The antibody Fv in this design covers a mostly helical surface of a bacterial TfoX N-terminal domain-containing protein. The site spans a helix near the N-terminus, the loop that follows it, and a helix near the C-terminus.

Target: MIDPDRIARYERLVASNSNFELKGKNMLFTSVNGYMFSQLNKAGELGIRLSKEDGEEFIKTYQSSLFKSYGAVMRGYVVLPDSMLDNTALAAKFLQKSYEFVLSLPPK

Starting design: VH: QVQLQQSGPELVKPGASVKMSCKASGYTFTSSFMGWVKQRTGQGLEWIGEIYPRYGVTYYNEKFKDKATLTADKSSNTAYMQLSSLTSEDSAVYFCARAEKPGVLAFFYWGQGTTVTVSS VL: DIELTQSPASLSASVGETVTITCRASGNILNNLAWYQQKQGKSPQLLVYKASKLADGVPSRFSGSGSGTQYSLKINSLQPEDFGSYYCQHLYGGPPITFGGGTKLEIK

Predicted complex (target, then binder):
């Protein structure tokens, strides 16, 4: 069961930039140009998609890990730490960085 | 049609508390954040904070963190703001305002305002 | 926290003139900016969101523009009912949400 507080904080974080669109019903996510860039998994963890270089630096800098959904590692995704789910300015910057990364990919 | 109906004017003494209401109609009360805004006479707008009624999650401007308390009653579609330890600086009009939906953060709907006058 | 600097603080203009009000953010807000009109003794009303999108029912003589840290509201062919105060607001990066200091528009 996903903690309602985590759902609310994810919804508020997505709302921190009106260019983001929250999608999904049972599993909440964001996408643009056919690419997902963030997701709240069943464990209540928030995953964001970054470039390989930025993802490796993120994990090192924030002592984070690879994101899993339905038990499988999601390539290119890192876990946004719990402290950032408190809707800090830093979390919004990384969600924006994720959005910009996927926006740079060829549209599907 | 969406309407936000706020409670009537309050005349209160310094040191007291006041609790005002904002009753929502014409939309799903739990589908968006409800914001609160202060405006002193002849001055600009200050964001006090917001509440997400579905989960009771609140966010406050640091300036108002020890002044304002936001709550919501889902059964009556009503948001509340309590102001404590009132001083003359709290004399203002207080608005409730609603965002359209989580992904579009602008205040599309505003209550008519509640005037609070703190007078000794 | 991102601060908004709105200018001018007051402005006098004649009916039929074109006026421009500016809003400068202390950091990039990625078009997460709204404009409000407030007539004397009334509640604010949304004019523009996402920097350039007109709210429903707003006359087309209003337009918003800008990006990054620099945003503008333009009113073409000023009408008597446009008298009042104008505020910008940002919604980027989570709480707190900040309003500009306002612009009082007076009709000559």

Structures and outcomes alike are computed, with each effect judged by comparing predicted interfaces, not by measurement. Antibody residues are labelled heavy or light and numbered sequentially along each chain; unlabelled residues belong to the target. Each round modifies the best design so far, called the reference.

## Round 1: heavy 33

Heavy Phe33→Met replaces a CDR-H1 ring that rests against target Arg12. The variant is predicted to bind worse, and its placement on the target is uncertain. A flexible methionine probably supports arginine less well than a flat aromatic face does.

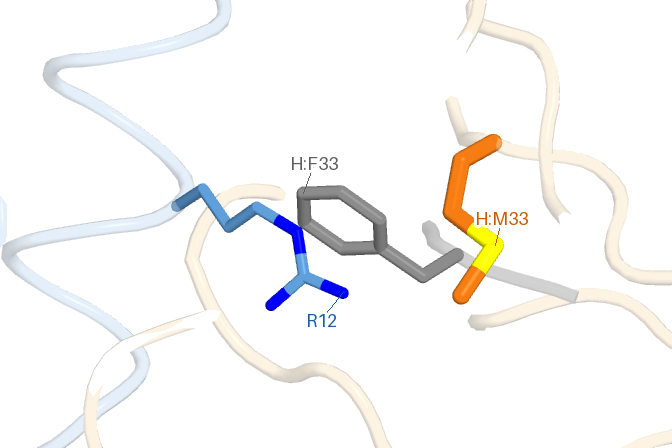
Heavy Phe33→Met beside Arg12, with the old side chain gray, the new one orange and target residues blue. These views use one predicted model apiece and draw its polar contacts as dashes; the text goes by what most predictions agree on, which may be fewer bonds.

## Round 2: heavy 55

Heavy Tyr55, in CDR-H2, lies against Pro4, Ile7 and Ala8 of the N-terminal helix. With Tyr55→Val, the modelled interaction gets stronger, and this becomes the reference. Valine contacts Pro4 and Asp5, while heavy Arg54 gains a salt bridge to Glu11 and heavy Val57 reaches Arg9. The smaller side chain may let the loop settle differently.

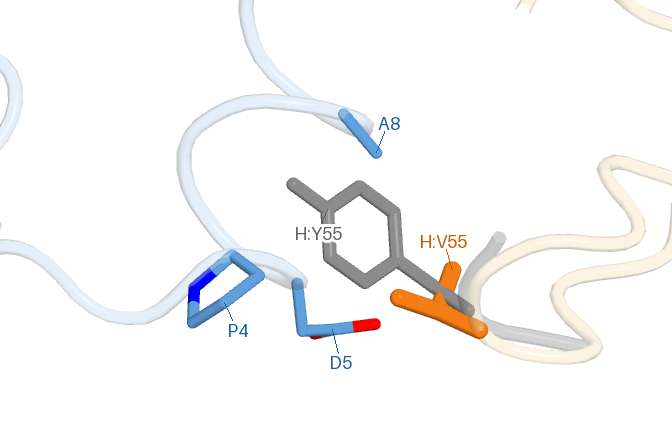
Heavy Tyr55→Val near Pro4, Asp5 and Ala8, with the old binder laid onto the new pose.

## Round 3: heavy 52

Heavy Tyr52→Gln alters a CDR-H2 residue that touches Ala8 and hydrogen-bonds to Glu11. The design is predicted to bind much better, and the substitution is kept. Glutamine only grazes Glu11, so its contacts do not explain the gain; relief of crowding is one possibility.

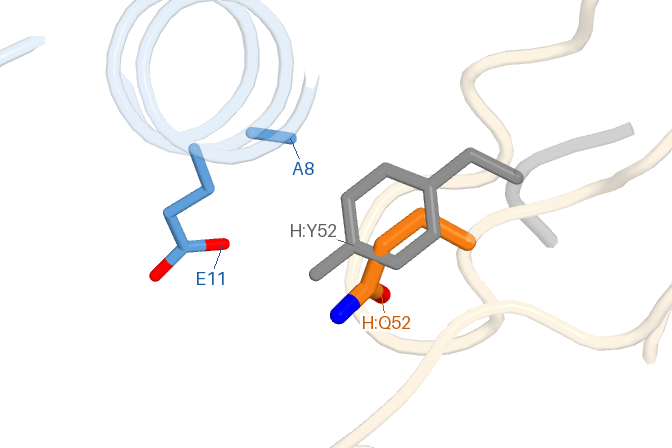
Heavy Tyr52→Gln with Ala8 and Glu11.

## Round 4: heavy 33, light 32 and 97

Heavy Phe33→Asn, light Asn32→Asp and light Ile97→Val are made together. Phe33 leans on Arg12 and Ile97 brushes it, while Asn32, in CDR-L1, hydrogen-bonds to Asn17 and Ser18 in the target loop. The modelled interaction gets much weaker, with no reliable binding geometry. Losing the ring could be responsible, as could exchanging a hydrogen-bond-donating amide for a charged carboxylate.

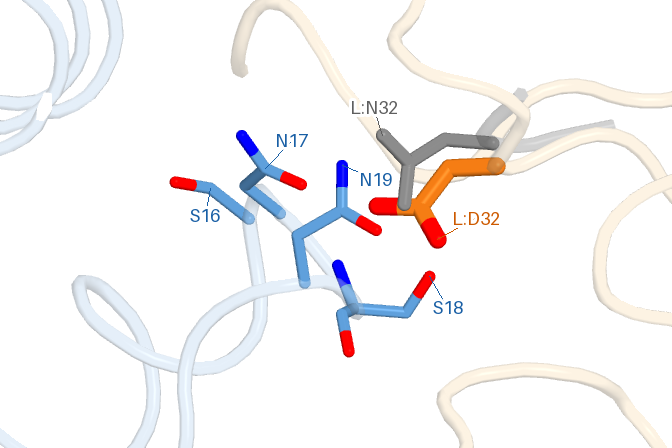
Light Asn32→Asp near target residues Ser16 to Asn19, with the variant laid onto the earlier pose.

## Round 5: light 30, 93 and 94

This round combines light Leu30→Tyr, Gly93→Phe and Gly94→Ile. Leu30 touches Gln96 and bonds through its backbone to Asn19. In CDR-L3, Gly93 pairs backbone to backbone with Ser16, and Gly94 skims Thr88.

The variant is predicted to bind much worse. Tyr30 preserves the leucine's contacts, and Ile94 meets Arg12, Ser16 and Thr88, but Phe93 contacts Ala89 and loses the Ser16 bond. Added bulk may keep this loop from approaching closely.

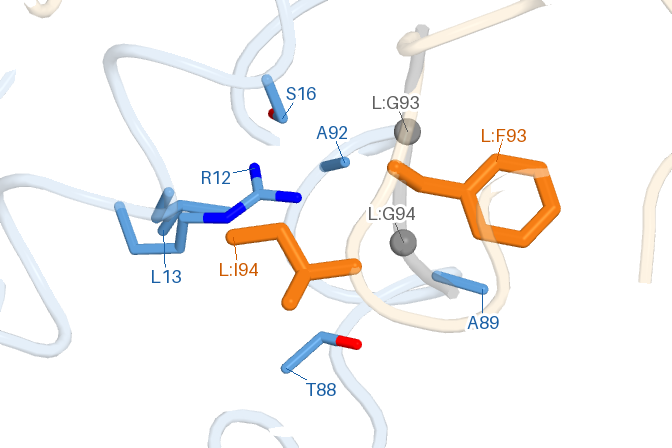
Light Gly93→Phe and Gly94→Ile among Arg12, Ser16, Thr88 and Ala89.

## Round 6: heavy 33, light 95

Heavy Phe33→Leu and light Pro95→Ser change residues that lie against Arg12 and Thr88, respectively. Predicted binding is much worse. Leucine scarcely reaches Arg12, and serine makes no lasting contact. Poorer arginine packing, a looser CDR-L3 without proline, or both may account for this.

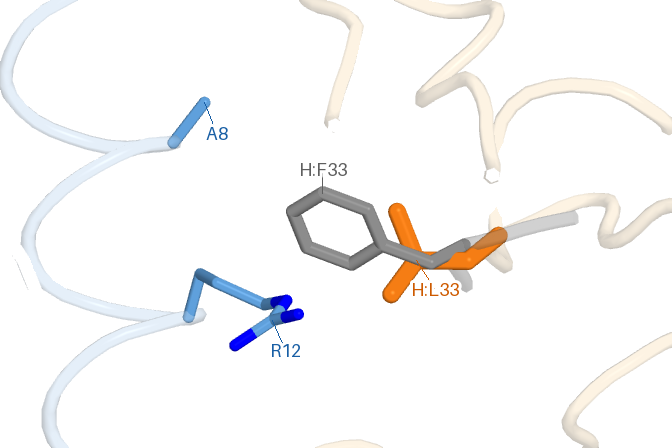
Heavy Phe33→Leu with Ala8 and Arg12.

## Round 7: light 30, 32 and 93

Light Leu30→Ile, Asn32→Leu and Gly93→Val alter residues that hydrogen-bond along the target from Ser16 to Asn19. The modelled interaction gets much weaker, and the pose is uncertain. Leucine cannot make asparagine's side-chain bonds, and branched valine restricts the backbone, though the effects cannot be separated.

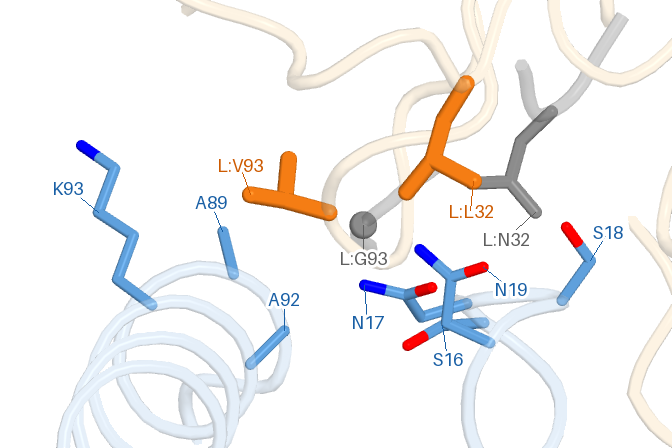
Light Gly93→Val and Asn32→Leu near Ser16 to Asn19, Ala89, Ala92 and Lys93 of the target.

## Round 8: light 30 and 97

Light Leu30→Tyr is paired with light Ile97→Leu; the old residues contact Asn19 and Gln96, and the edge of Arg12, respectively. This design is predicted to bind better, and both substitutions carry forward. Each keeps the same partners, but the backbone of light Gly93 gains a hydrogen bond to Arg12. A subtle repositioning of CDR-L3 may help, though neither substitution can be credited alone.

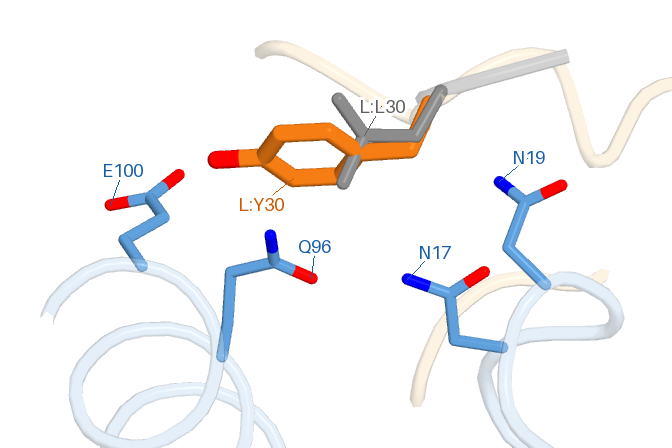
Light Leu30→Tyr with Asn17, Asn19, Gln96 and Glu100.

## Round 9: heavy 55, light 95

Heavy Val55 now touches Pro4, and light Pro95 just reaches Thr88. After Val55→Leu and Pro95→Gln, the modelled interaction gets much weaker. Leucine adds Ala8 and glutamine grazes Ala89. Heavy Leu105 and light Lys50 also gain contacts, while heavy Val57 leaves Arg9. These shifts do not explain so large a drop, but both variants lacking Pro95 fare poorly, hinting that it shapes CDR-L3.

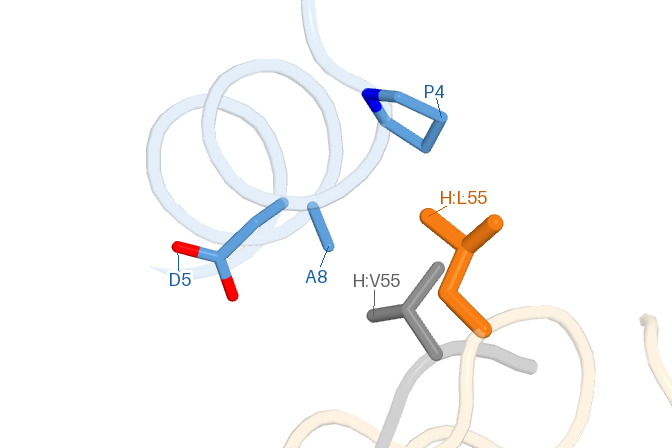
Heavy Val55→Leu near Pro4, Asp5 and Ala8.

## Round 10: heavy 33 and 50

Heavy Phe33→Tyr and Glu50→Asn change two partners of Arg12: the ring beside it and the CDR-H2 carboxylate that forms a salt bridge with it. The variant is predicted to bind much worse and cannot be placed dependably. Losing the complementary charge is a plausible cause, although the added hydroxyl may also interfere.

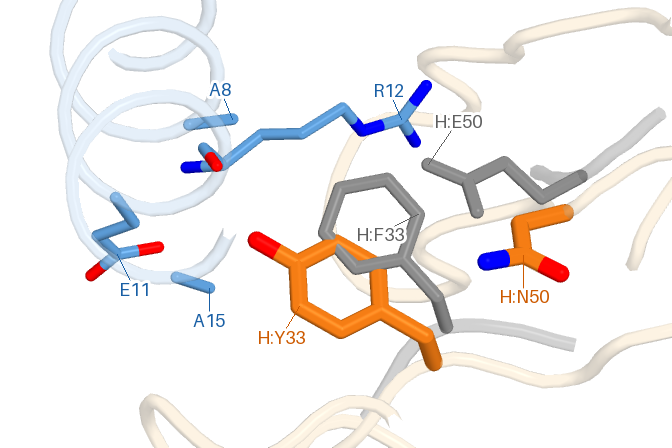
Heavy Phe33→Tyr and Glu50→Asn with Ala8, Glu11, Arg12 and Ala15.

## Round 11: heavy 55

Heavy Val55→Tyr returns the original residue to a position now touching Pro4. Predicted binding is essentially unchanged, so the reference stays. Tyrosine covers Pro4, Ile7 and Ala8 and hydrogen-bonds to Glu11, while heavy Gln52 bonds to the Ala8 backbone. The salt bridge from heavy Arg54 and the Arg9 contact disappear, apparently an even trade. Valine's earlier advantage may have depended on having tyrosine at heavy 52.

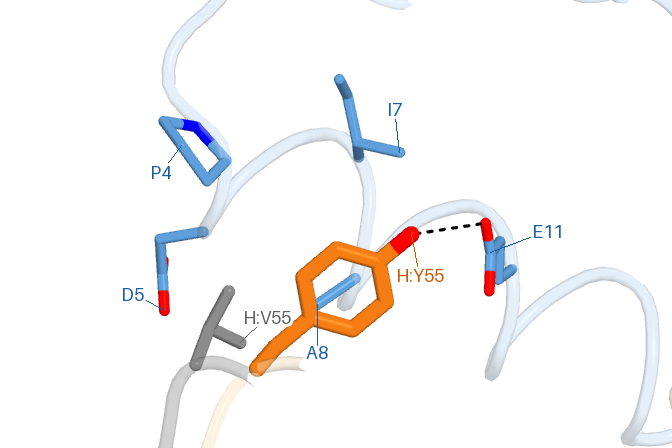
Heavy Val55→Tyr with Pro4, Ile7, Ala8 and Glu11.

## Round 12: light 97

Light Leu97→Gly removes a CDR-L3 side chain that only brushes Arg12. The modelled interaction gets weaker. Glycine has no persistent target contact, light Gly93 exchanges its bonds to Arg12 and Ser16 for one to Ala89, and light Tyr30 loses its bond to Asn19. Leucine therefore seems to help by bracing the loop.

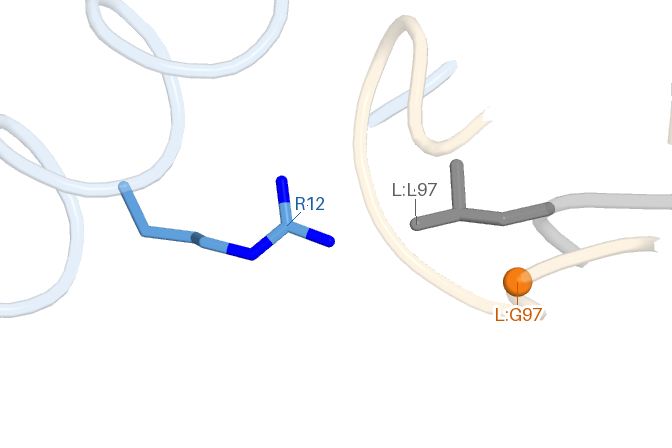
Light Leu97→Gly beside Arg12.

## Round 13: light 93

Light Gly93→Tyr adds a ring where the backbone hydrogen-bonds to Arg12 and Ser16. This variant is predicted to bind much worse. Tyrosine keeps the Ser16 bond and lies against Ala89, Ala92 and Lys93, but the Arg12 bond is gone. As the sole substitution, it suggests that glycine's small size or backbone freedom is worth more here than added packing.

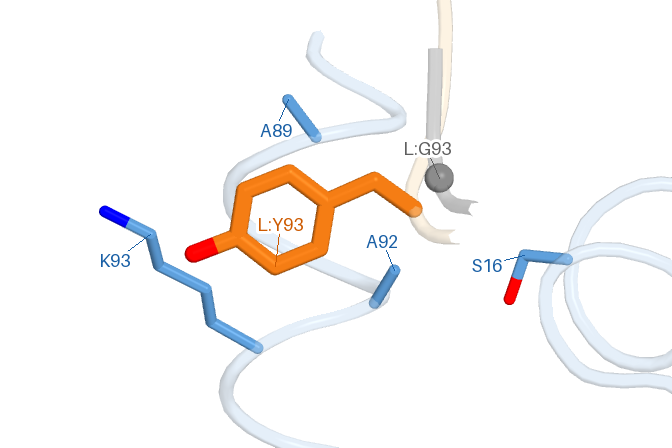
Light Gly93→Tyr with Ser16, Ala89, Ala92 and Lys93.

## Round 14: light 30 and 94

Light Tyr30 contacts Asn19 and Gln96, while light Gly94 skims Arg12, Thr88 and Ala89. With Tyr30→Ile and Gly94→Ser, the modelled interaction gets weaker. Isoleucine keeps the same partners, serine settles against Thr88 and Ala89, and light Pro95 meets Arg12. However, light Gly93 loses its Arg12 bond, perhaps because the loop shifts; either substitution could contribute.

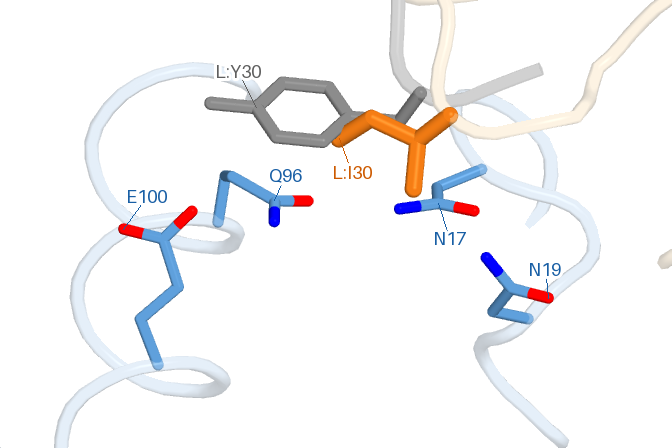
Light Tyr30→Ile with Asn17, Asn19, Gln96 and Glu100.

## Round 15: heavy 55 and 108, light 91

Heavy Val55→Tyr is combined with heavy Phe108→Gly and light Leu91→Thr. Val55 touches Pro4, Phe108 in CDR-H3 has no regular target contact, and Leu91 in CDR-L3 grazes Ala15 and Ser16.

The design is predicted to bind better and becomes the reference. Tyr55 makes much the same trade as in round 11, Gly108 stays clear of the target, Thr91 brushes Ser16, and heavy Phe33 gains Ala15. Since Tyr55 alone was neutral, the gain probably involves one or both smaller residues, perhaps letting the loops seat more closely.

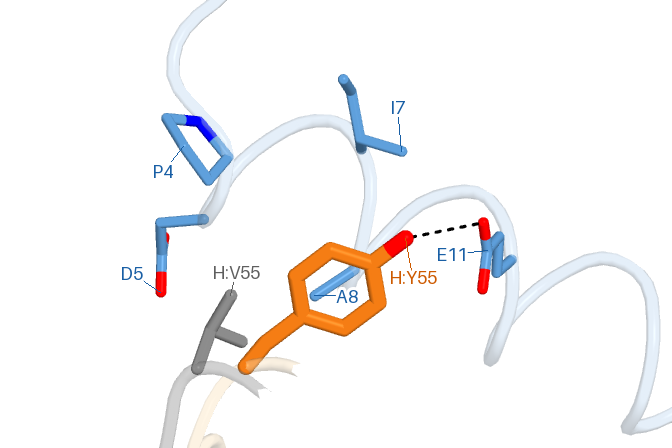
Heavy Val55→Tyr near Pro4, Asp5, Ile7, Ala8 and Glu11.

## What the target wants

The round 15 design is the best overall and is predicted to bind much better than the start. It carries heavy Tyr52→Gln and Phe108→Gly with light Leu30→Tyr, Leu91→Thr and Ile97→Leu, and its modelled interface is confident.

Final design: VH: QVQLQQSGPELVKPGASVKMSCKASGYTFTSSFMGWVKQRTGQGLEWIGEIQPRYGVTYYNEKFKDKATLTADKSSNTAYMQLSSLTSEDSAVYFCARAEKPGVLAFGYWGQGTTVTVSS VL: DIELTQSPASLSASVGETVTITCRASGNIYNNLAWYQQKQGKSPQLLVYKASKLADGVPSRFSGSGSGTQYSLKINSLQPEDFGSYYCQHTYGGPPLTFGGGTKLEIK

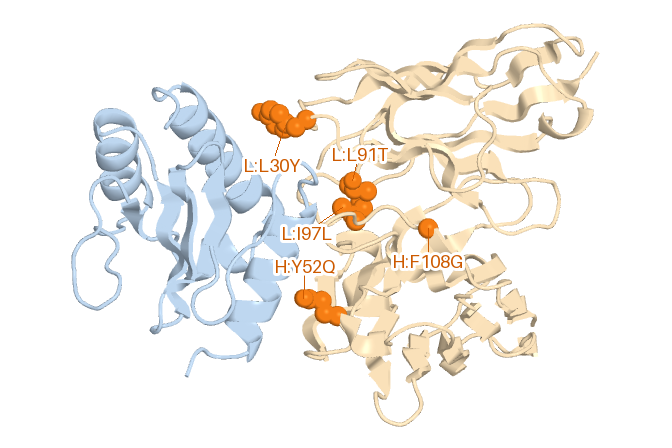
The final complex, with the target pale blue, the binder pale orange and side chains that differ from the start as orange spheres.

The predictions favor surrounding Arg12 with a phenyl ring at heavy 33 and a negative charge at heavy 50, supported by heavy Tyr59 and Leu105. Near Ala8 and Glu11, they prefer glutamine to tyrosine at heavy 52, after which valine and tyrosine serve about equally at heavy 55. The target loop is met by hydrogen bonds from the amide of light Asn32 and the backbone of light Tyr30. CDR-L3 fares best with glycines at light 93 and 94, proline at 95 and leucine at 97, though the evidence for 94 and 95 comes only from combined substitutions.

The predictions discourage replacing the partners of Arg12, losing the amide at light 32, stripping the side chain from light 97, or filling light 93 with bulk, even when that adds contacts.